# Nanobody design against nicotinamidase

The target was nicotinamidase from Enterobacteriaceae.

Target sequence: MTVYSAFFDNGRRQKTTLDDWLRDHEIDELIIMGLATDYCVKFTVLDALQLGYKVNVITDGCRGVNIQPQDSAHAFMEMSAAGATLYTLADWEETQE

Starting nanobody, numbered sequentially along the chain: QVQLVESGGGMVQPGGSLRLSCAASGFTFSKYYMSWVRRAPGKGPEWVSTIFPNPSLTYYADSVKGRFTISRDNAKNTLYLQMNSLKPEDTALYYCARTLPGRGTPESYDHWGQGTQVTVSS

Computed backbone of the complex, before any changes:
């Protein structure tokens, strides 16, 4: 797999252009969802937190590979322990009102 | 000293319901992720469900989704598993496990109860 993260190329550990682009547009808070919870989503979230972004994850907008059935649940635990805020979509919508 | 004590198991017919309880003591229950893990005869451990300290965040194995509901009562230090529409393949020893953030390996479950037996047969 050549990319596990939106921020770094896993094959060579090189930065992508995403961090520079976000900073150029003065973005400091992210809302993340997608595929796969236990791979690219997890690593993107962890990298974003390490780079100093405020990170929100919409959990029911994510799907895992789940080589083990619990892999998605445990990936979310890692994201939460690292400082991400987790929401269901419904809970997220309530915070926007 | 961490203790987890499961109860509520029993013998039911297919289509029946059971509610499992797990009484927790010796730690700050409300701050921990909690899971149900089951072990069928001759099989290894199978993850069933996990609940976060925020009880609205719940996750289920595909085989039980829609039939089982995990919940917790932080005031009573108790974890629950409501099991509806039970099937013979749900027959297993059900364990309550304190869960650490991680990769979902057995090492992620740092304390286990003794288990409570659920038997589904006609």
């Amino acid at each position: 797999m050549t990319v596990y993260s939106a921020f770094f190329d896993n094959g060579r550990r090189q930065k992508t252009t995403l961090d520079d682009w976000l900073r150029d547009h003065e973005i400091d808070e992210l809302i993340i969802m997608g595929l796969a919870t236990d791979y690219c989503v997890k690593f993107t979230v962890l990298d974003a937190l390490q780079l100093g972004y405020k990170v929100n994850v919409i959990t029911d907008g994510c799907r895992g590979v789940n080589i083990q059935p619990q892999d998605s649940a445990h990936a979310f635990m890692e994201m939460s322990a690292a400082g991400a805020t987790l929401y269901t979509l419904a809970d997220w919508e309530e915070t926007q009102e | 000293q961490v203790q987890l004590v499961e109860s509520g198991g029993g013998m039911v017919q297919p289509g029946g319901s059971l509610r499992l309880s797990c009484a927790a003591s010796g730690f700050t229950f409300s701050k921990y992720y909690m899971s149900w893990v089951r072990r069928a005869p001759g099989k290894g451990p199978e993850w069933v469900s996990t609940i976060f300290p925020n009880p609205s965040l719940t996750y289920y194995a595909d085989s039980v989704k829609g039939r089982f509901t995990i919940s917790r009562d932080n005031a009573k230090n108790t974890l629950y598993l409501q099991m509806n529409s039970l099937k013979p393949e749900d027959t297993a020893l059900y364990y309550c496990a304190r869960t650490l953030p991680g990769r979902g390996t057995p090492e992620s479950y740092d304390h286990w109860g003794q288990g409570t037996q659920v038997t589904v047969s006609s």

All structures and binding changes described here were computational predictions, not experimental observations.

## The CDR2 and CDR3 loops

The first mutant was S56G/L100T/E107Y. In the binder, Ser56 grazed target Asp91, Leu100 grazed target His74 and Met77, and Glu107 made no lasting contact. With these swaps, the binder likely ranked below the starting design, which remained the running best. The mutant could not be placed reliably on the target, and no single swap could be blamed.

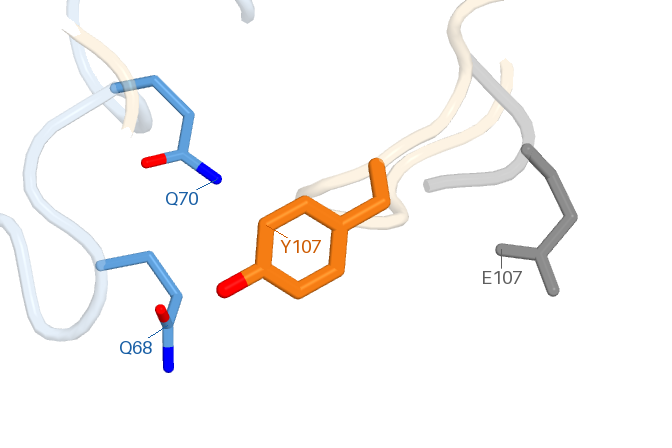
E107Y laid onto the earlier pose, with the old side chain in gray, the new one in orange, and target Gln68 and Gln70 in blue. Each close-up shows one of several predicted models, with close polar atoms joined by dashes; the text follows the consensus of the predictions, so the two can differ.

L57H replaced a CDR2 leucine that rested against target Leu86. The mutant brought no predicted gain or loss and was set aside. His57 still met Leu86, and binder Pro101 picked up a contact with target Glu78. A histidine ring could apparently cover this spot about as well as leucine.

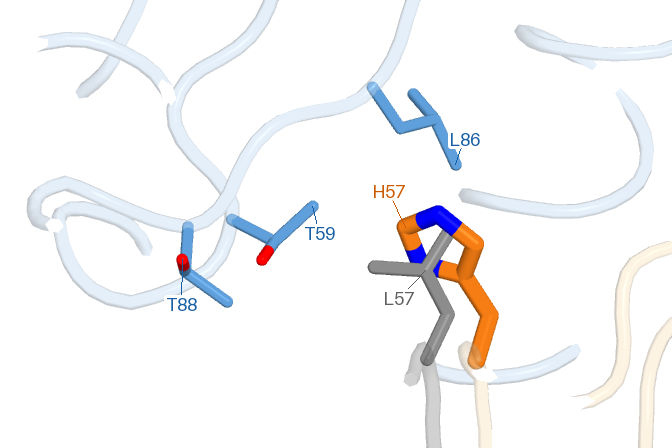
L57H with target Thr59, Leu86 and Thr88.

P101L changed a CDR3 proline that lay against target Met77 and Ala81. For this mutant, the predicted affinity declined. No dependable binding geometry emerged. Proline restricts the backbone, and the loop as it then stood may have relied on that restraint.

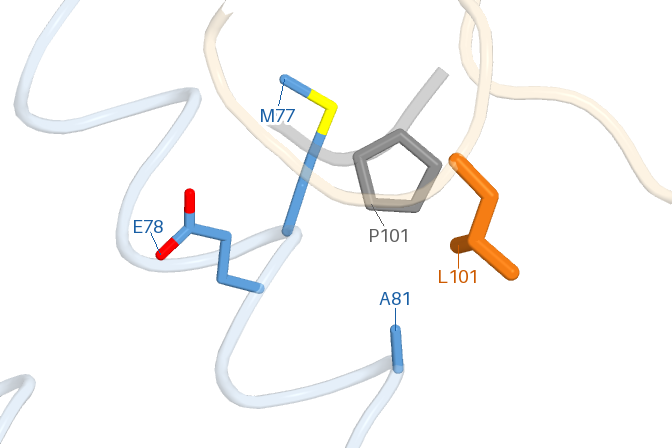
P101L with target Met77, Glu78 and Ala81.

Y109T shortened a CDR3 residue that only brushed target His74. The swap was predicted to destabilize the complex, and the binder's placement became uncertain. So light a contact hardly explained the loss; the aromatic ring may instead have supported the loop's shape.

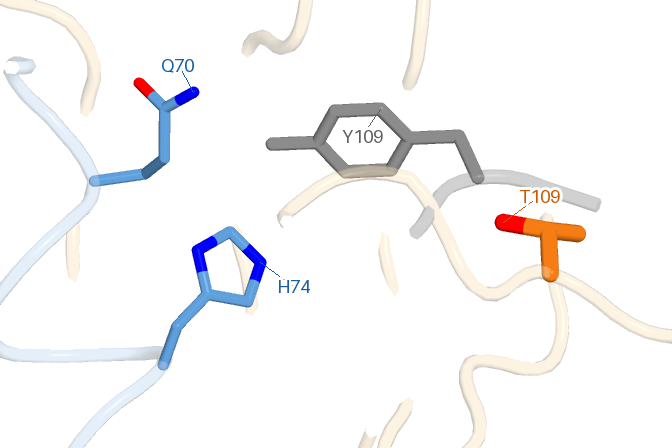
Y109T with target Gln70 and His74.

P101S put a small polar residue in place of the proline beside target Met77 and Ala81. With it, the binder likely ranked below the running best. As with leucine, no convincing complex was found, which again suggested that this version of CDR3 benefited from proline's rigidity.

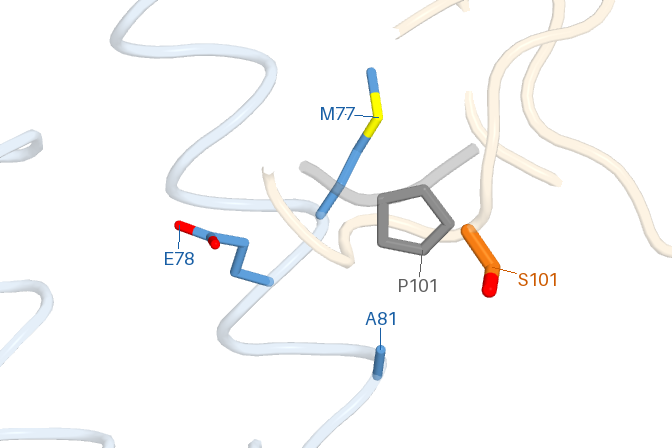
P101S laid onto the earlier pose, with target Met77, Glu78 and Ala81.

S56K/P106G/E107P combined a swap at the CDR2 serine that grazed target Asp91 with two at CDR3 positions that had no regular partner. This mutant was a keeper, predicted to bind better, and became the running best. Lys56 packed against Asp91 and formed a salt bridge with it. Pro107 settled against target Gln70, His74 and Met77, while binder Gly106 and Pro101 gained backbone hydrogen bonds to His74. Charge pairing and a loop reshaped by moving its proline could both have helped, but their shares could not be separated.

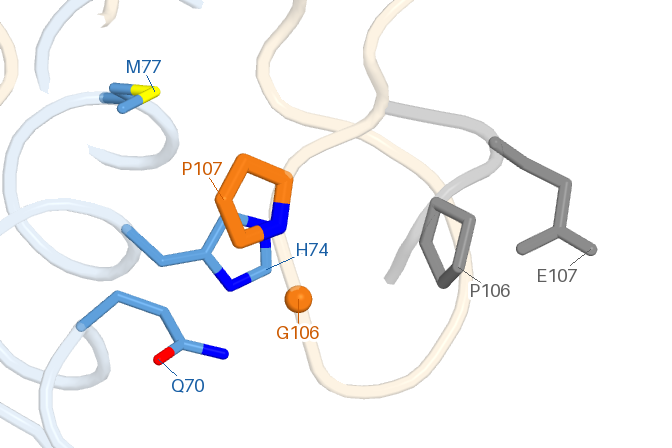
E107P and P106G with target Gln70, His74 and Met77, the old binder laid onto the new pose.

G106N added a side chain to the new glycine, which had a backbone hydrogen bond to target His74. The computed affinity held steady, and Gly106 stayed. Asn106 kept that bond and added one to target Gln70, while binder Gly102 and Thr105 took over from Pro101 in bonding to His74. The extra bonding may only have repaid the cost of stripping water from polar groups.

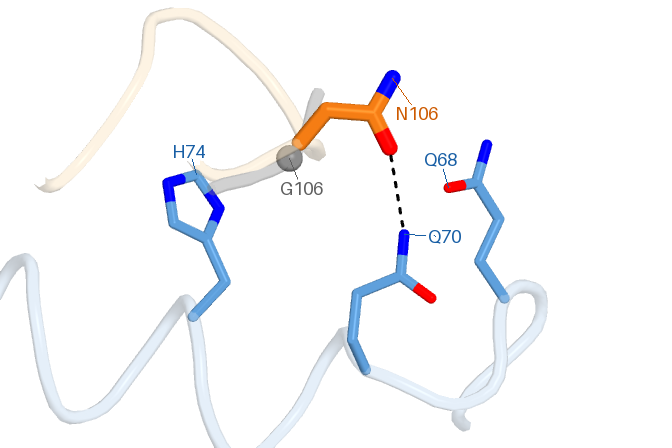
G106N with target Gln68, Gln70 and His74.

## Around target Met77

F52L replaced the CDR2 phenylalanine that sat on target Phe76, Met77 and Leu86. The swap was predicted to destabilize the complex severely, and left no trustworthy bound arrangement. Hydrophobicity alone seemed insufficient, probably because leucine lacked the broad, flat surface needed to span this patch.

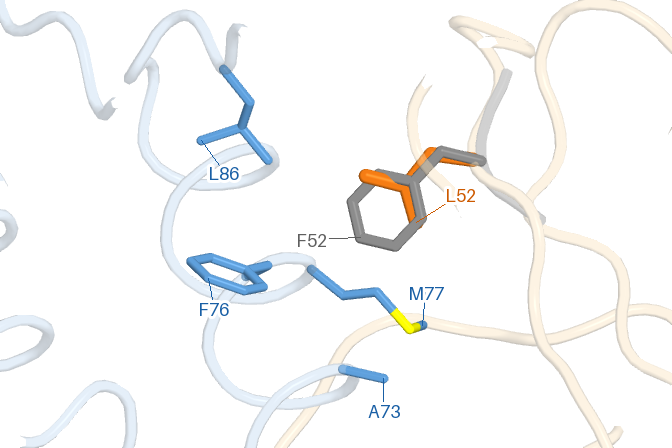
F52L with target Ala73, Phe76, Met77 and Leu86.

T50N altered a CDR2 threonine in light contact with target Met77. With this swap, the binder likely fell below the running best. Asn50 only skimmed target Ala73 and Met77. Elsewhere, binder Lys56 lost its packing against target Asp91, and binder Pro101 its hydrogen bond to target His74. A more polar amide may have suited these nonpolar neighbors poorly and shifted the binder.

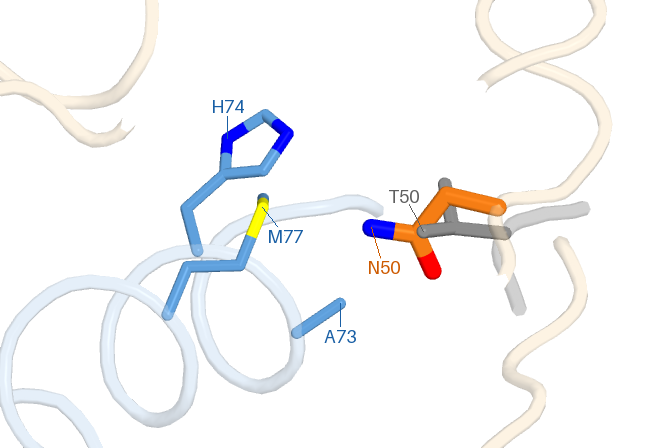
T50N with target Ala73, His74 and Met77.

P101L was next made in the loop carrying Gly106 and Pro107, where Pro101 touched target Met77 and had a backbone hydrogen bond to target His74. The predicted affinity improved, and Leu101 joined the running best. It kept both interactions and reached target Glu78, although binder Thr99 lost its packing on Met77 and binder Gly106 its bond to His74. The same swap had hurt the starting design, so the remodeled loop had plausibly come to need Pro101 less and could use leucine's longer reach.

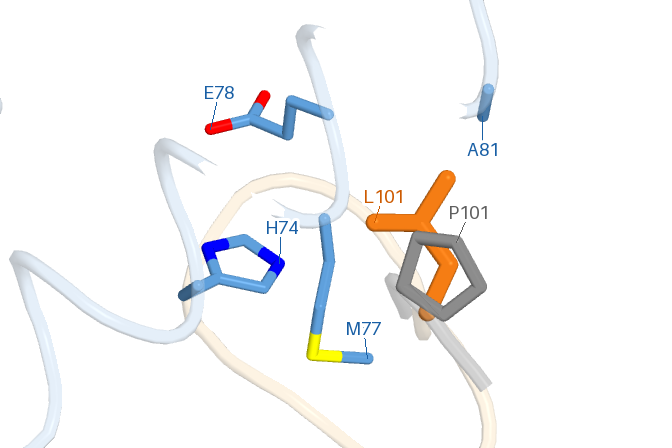
P101L with target His74, Met77, Glu78 and Ala81.

F52K introduced lysine where the binder's ring covered target Phe76, Met77 and Leu86. This mutant was dropped, as it was expected to bind far worse. It found no well-defined position on the target. Like leucine, lysine removed the aromatic surface, and it presumably added the cost of bringing a charge to a hydrophobic patch.

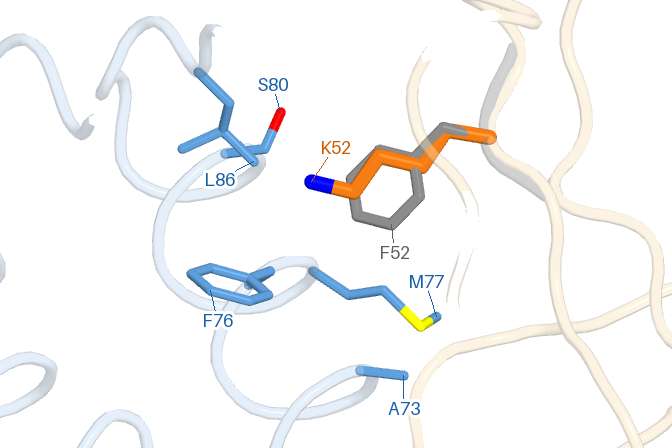
F52K laid onto the earlier pose, with target Ala73, Phe76, Met77, Ser80 and Leu86.

## CDR3 and the target helix

G104A added a methyl group to a binder glycine that brushed target His74. The modeled affinity declined. Ala104 made no consistent contact, a small change that did not readily explain the result. With the neighbors it then had, position 104 may have needed glycine's backbone freedom.

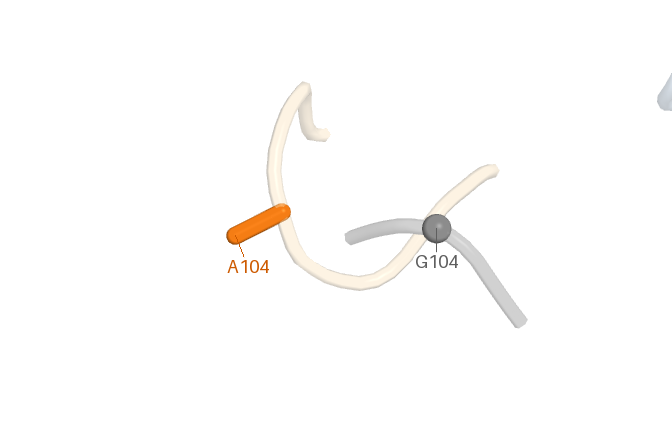
G104A, with the old binder laid onto the new pose and no target residue near enough to draw.

L100F enlarged a CDR3 residue at the fringe of target Met77. The swap left the complex's predicted stability about the same and was not retained. Phe100 remained peripheral, so its extra surface probably went unused. Binder Leu101 meanwhile traded its hydrogen bond to target His74 for packing against it.

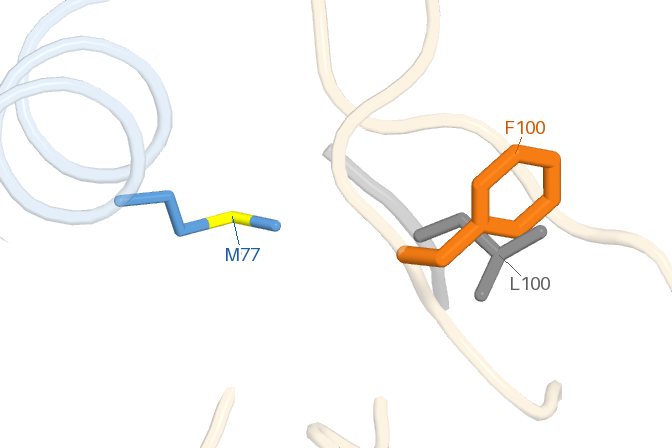
L100F with target Met77.

R103S replaced a CDR3 arginine that had no persistent contact with the target. With serine there, the binder likely ranked above the running best, and the swap was carried forward. Ser103 made a backbone hydrogen bond to target His74. Shedding a long, charged side chain may have let the loop sit more closely against the helix.

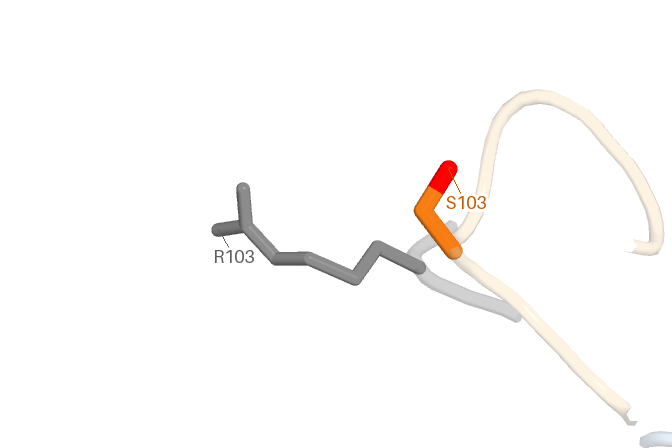
R103S, with no target residue near enough to draw.

G104A was then made beside Ser103, with the glycine lightly touching target His74 and Glu78. The prediction was no gain and no loss, so Gly104 stayed. Ala104 made the same faint contacts. Its earlier penalty had disappeared, suggesting that R103S had made the loop more tolerant of a side chain here.

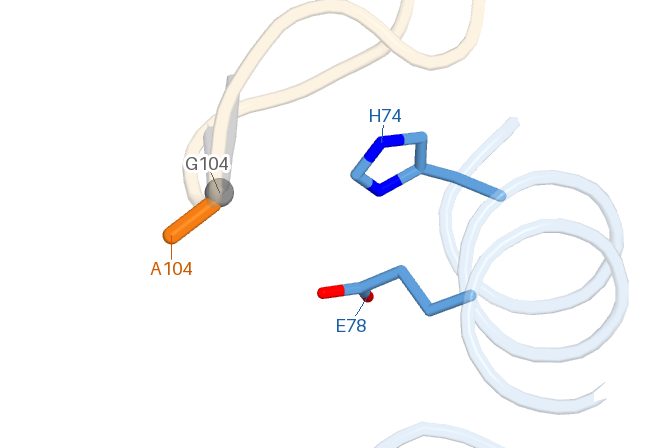
G104A with target His74 and Glu78.

## Near target Phe76 and His74

Y59F removed the hydroxyl from a CDR2 tyrosine that hydrogen-bonded to target Thr59 and lay against target Thr59, Ala73 and Phe76. The predicted affinity improved, making this mutant the running best. Binder Phe59 lost the hydrogen bond but kept all the packing. The ring was apparently the useful part, and the hydroxyl may have cost more to desolvate than its bond returned.

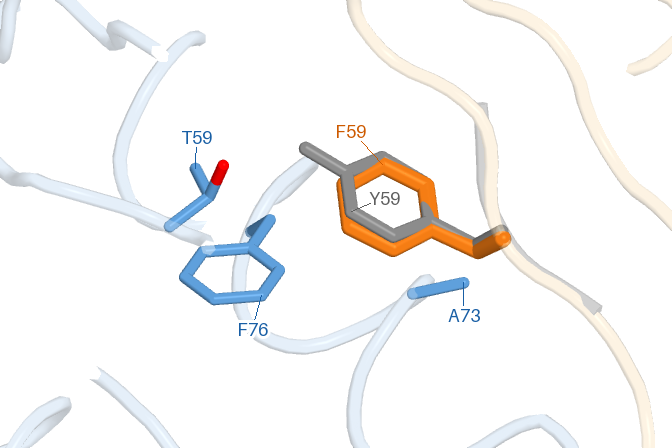
Y59F with target Thr59, Ala73 and Phe76.

G104H placed a histidine at the CDR3 glycine that skimmed target His74. The swap was predicted to leave the complex about as stable as before, and was not adopted. His104 only grazed target His74 and Glu78, probably burying too little surface to matter.

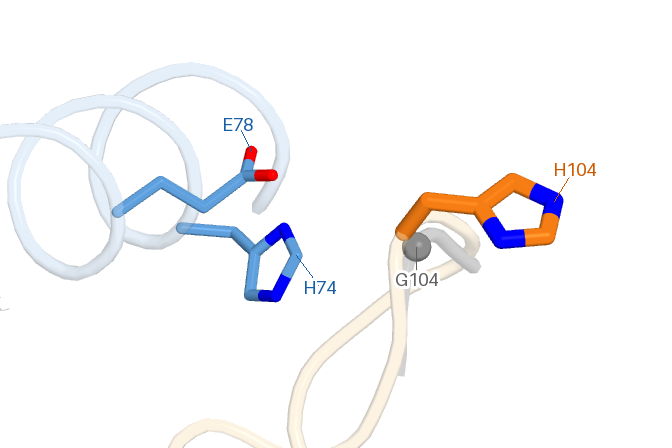
G104H with target His74 and Glu78.

## The whole interface

The best design overall carried S56K/Y59F/P101L/R103S/P106G/E107P. It was predicted to bind far better than the starting nanobody, and its interface was modeled with confidence.

Final sequence: QVQLVESGGGMVQPGGSLRLSCAASGFTFSKYYMSWVRRAPGKGPEWVSTIFPNPKLTFYADSVKGRFTISRDNAKNTLYLQMNSLKPEDTALYYCARTLLGSGTGPSYDHWGQGTQVTVSS

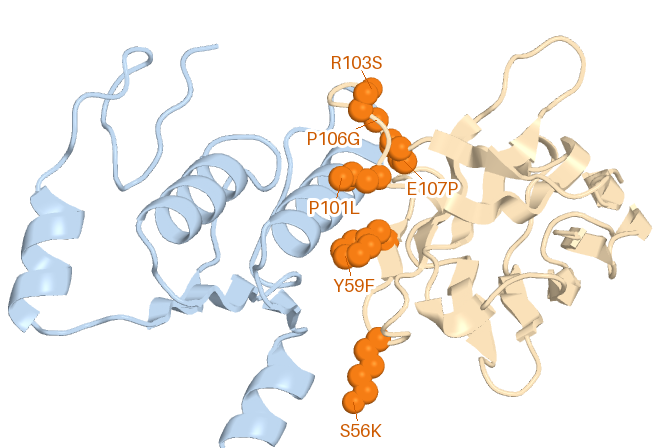
The final complex, with the target in pale blue, the binder in pale orange, and side chains that differ from the start as orange spheres.

The predictions favored nonpolar coverage of target Ala73, Phe76 and Met77 on the helix and Leu86 on the nearby strand. On the binder, this meant an aromatic Phe52 and phenylalanine rather than tyrosine at 59, with either leucine or histidine at 57. Binder Tyr33 met target Met77, and framework Trp47 met target Pro69, Gln70 and Ala73, though neither was varied.

In CDR3, the predictions favored a small serine at 103 and a leucine at 101, both with backbone hydrogen bonds to target His74. Leucine helped only after Lys56, Gly106 and Pro107 had arrived together, a set that placed a positive charge by target Asp91 and a proline against the helix. Extra bulk at binder position 100 or 104 brought no predicted benefit, nor did asparagine at 106.

The swaps to avoid, by these predictions, were above all leucine or lysine at 52, followed by asparagine at 50 and threonine at 109. At 101 and 104, the effect of a swap depended on the rest of the binder, so such positions were worth testing again once their surroundings had changed.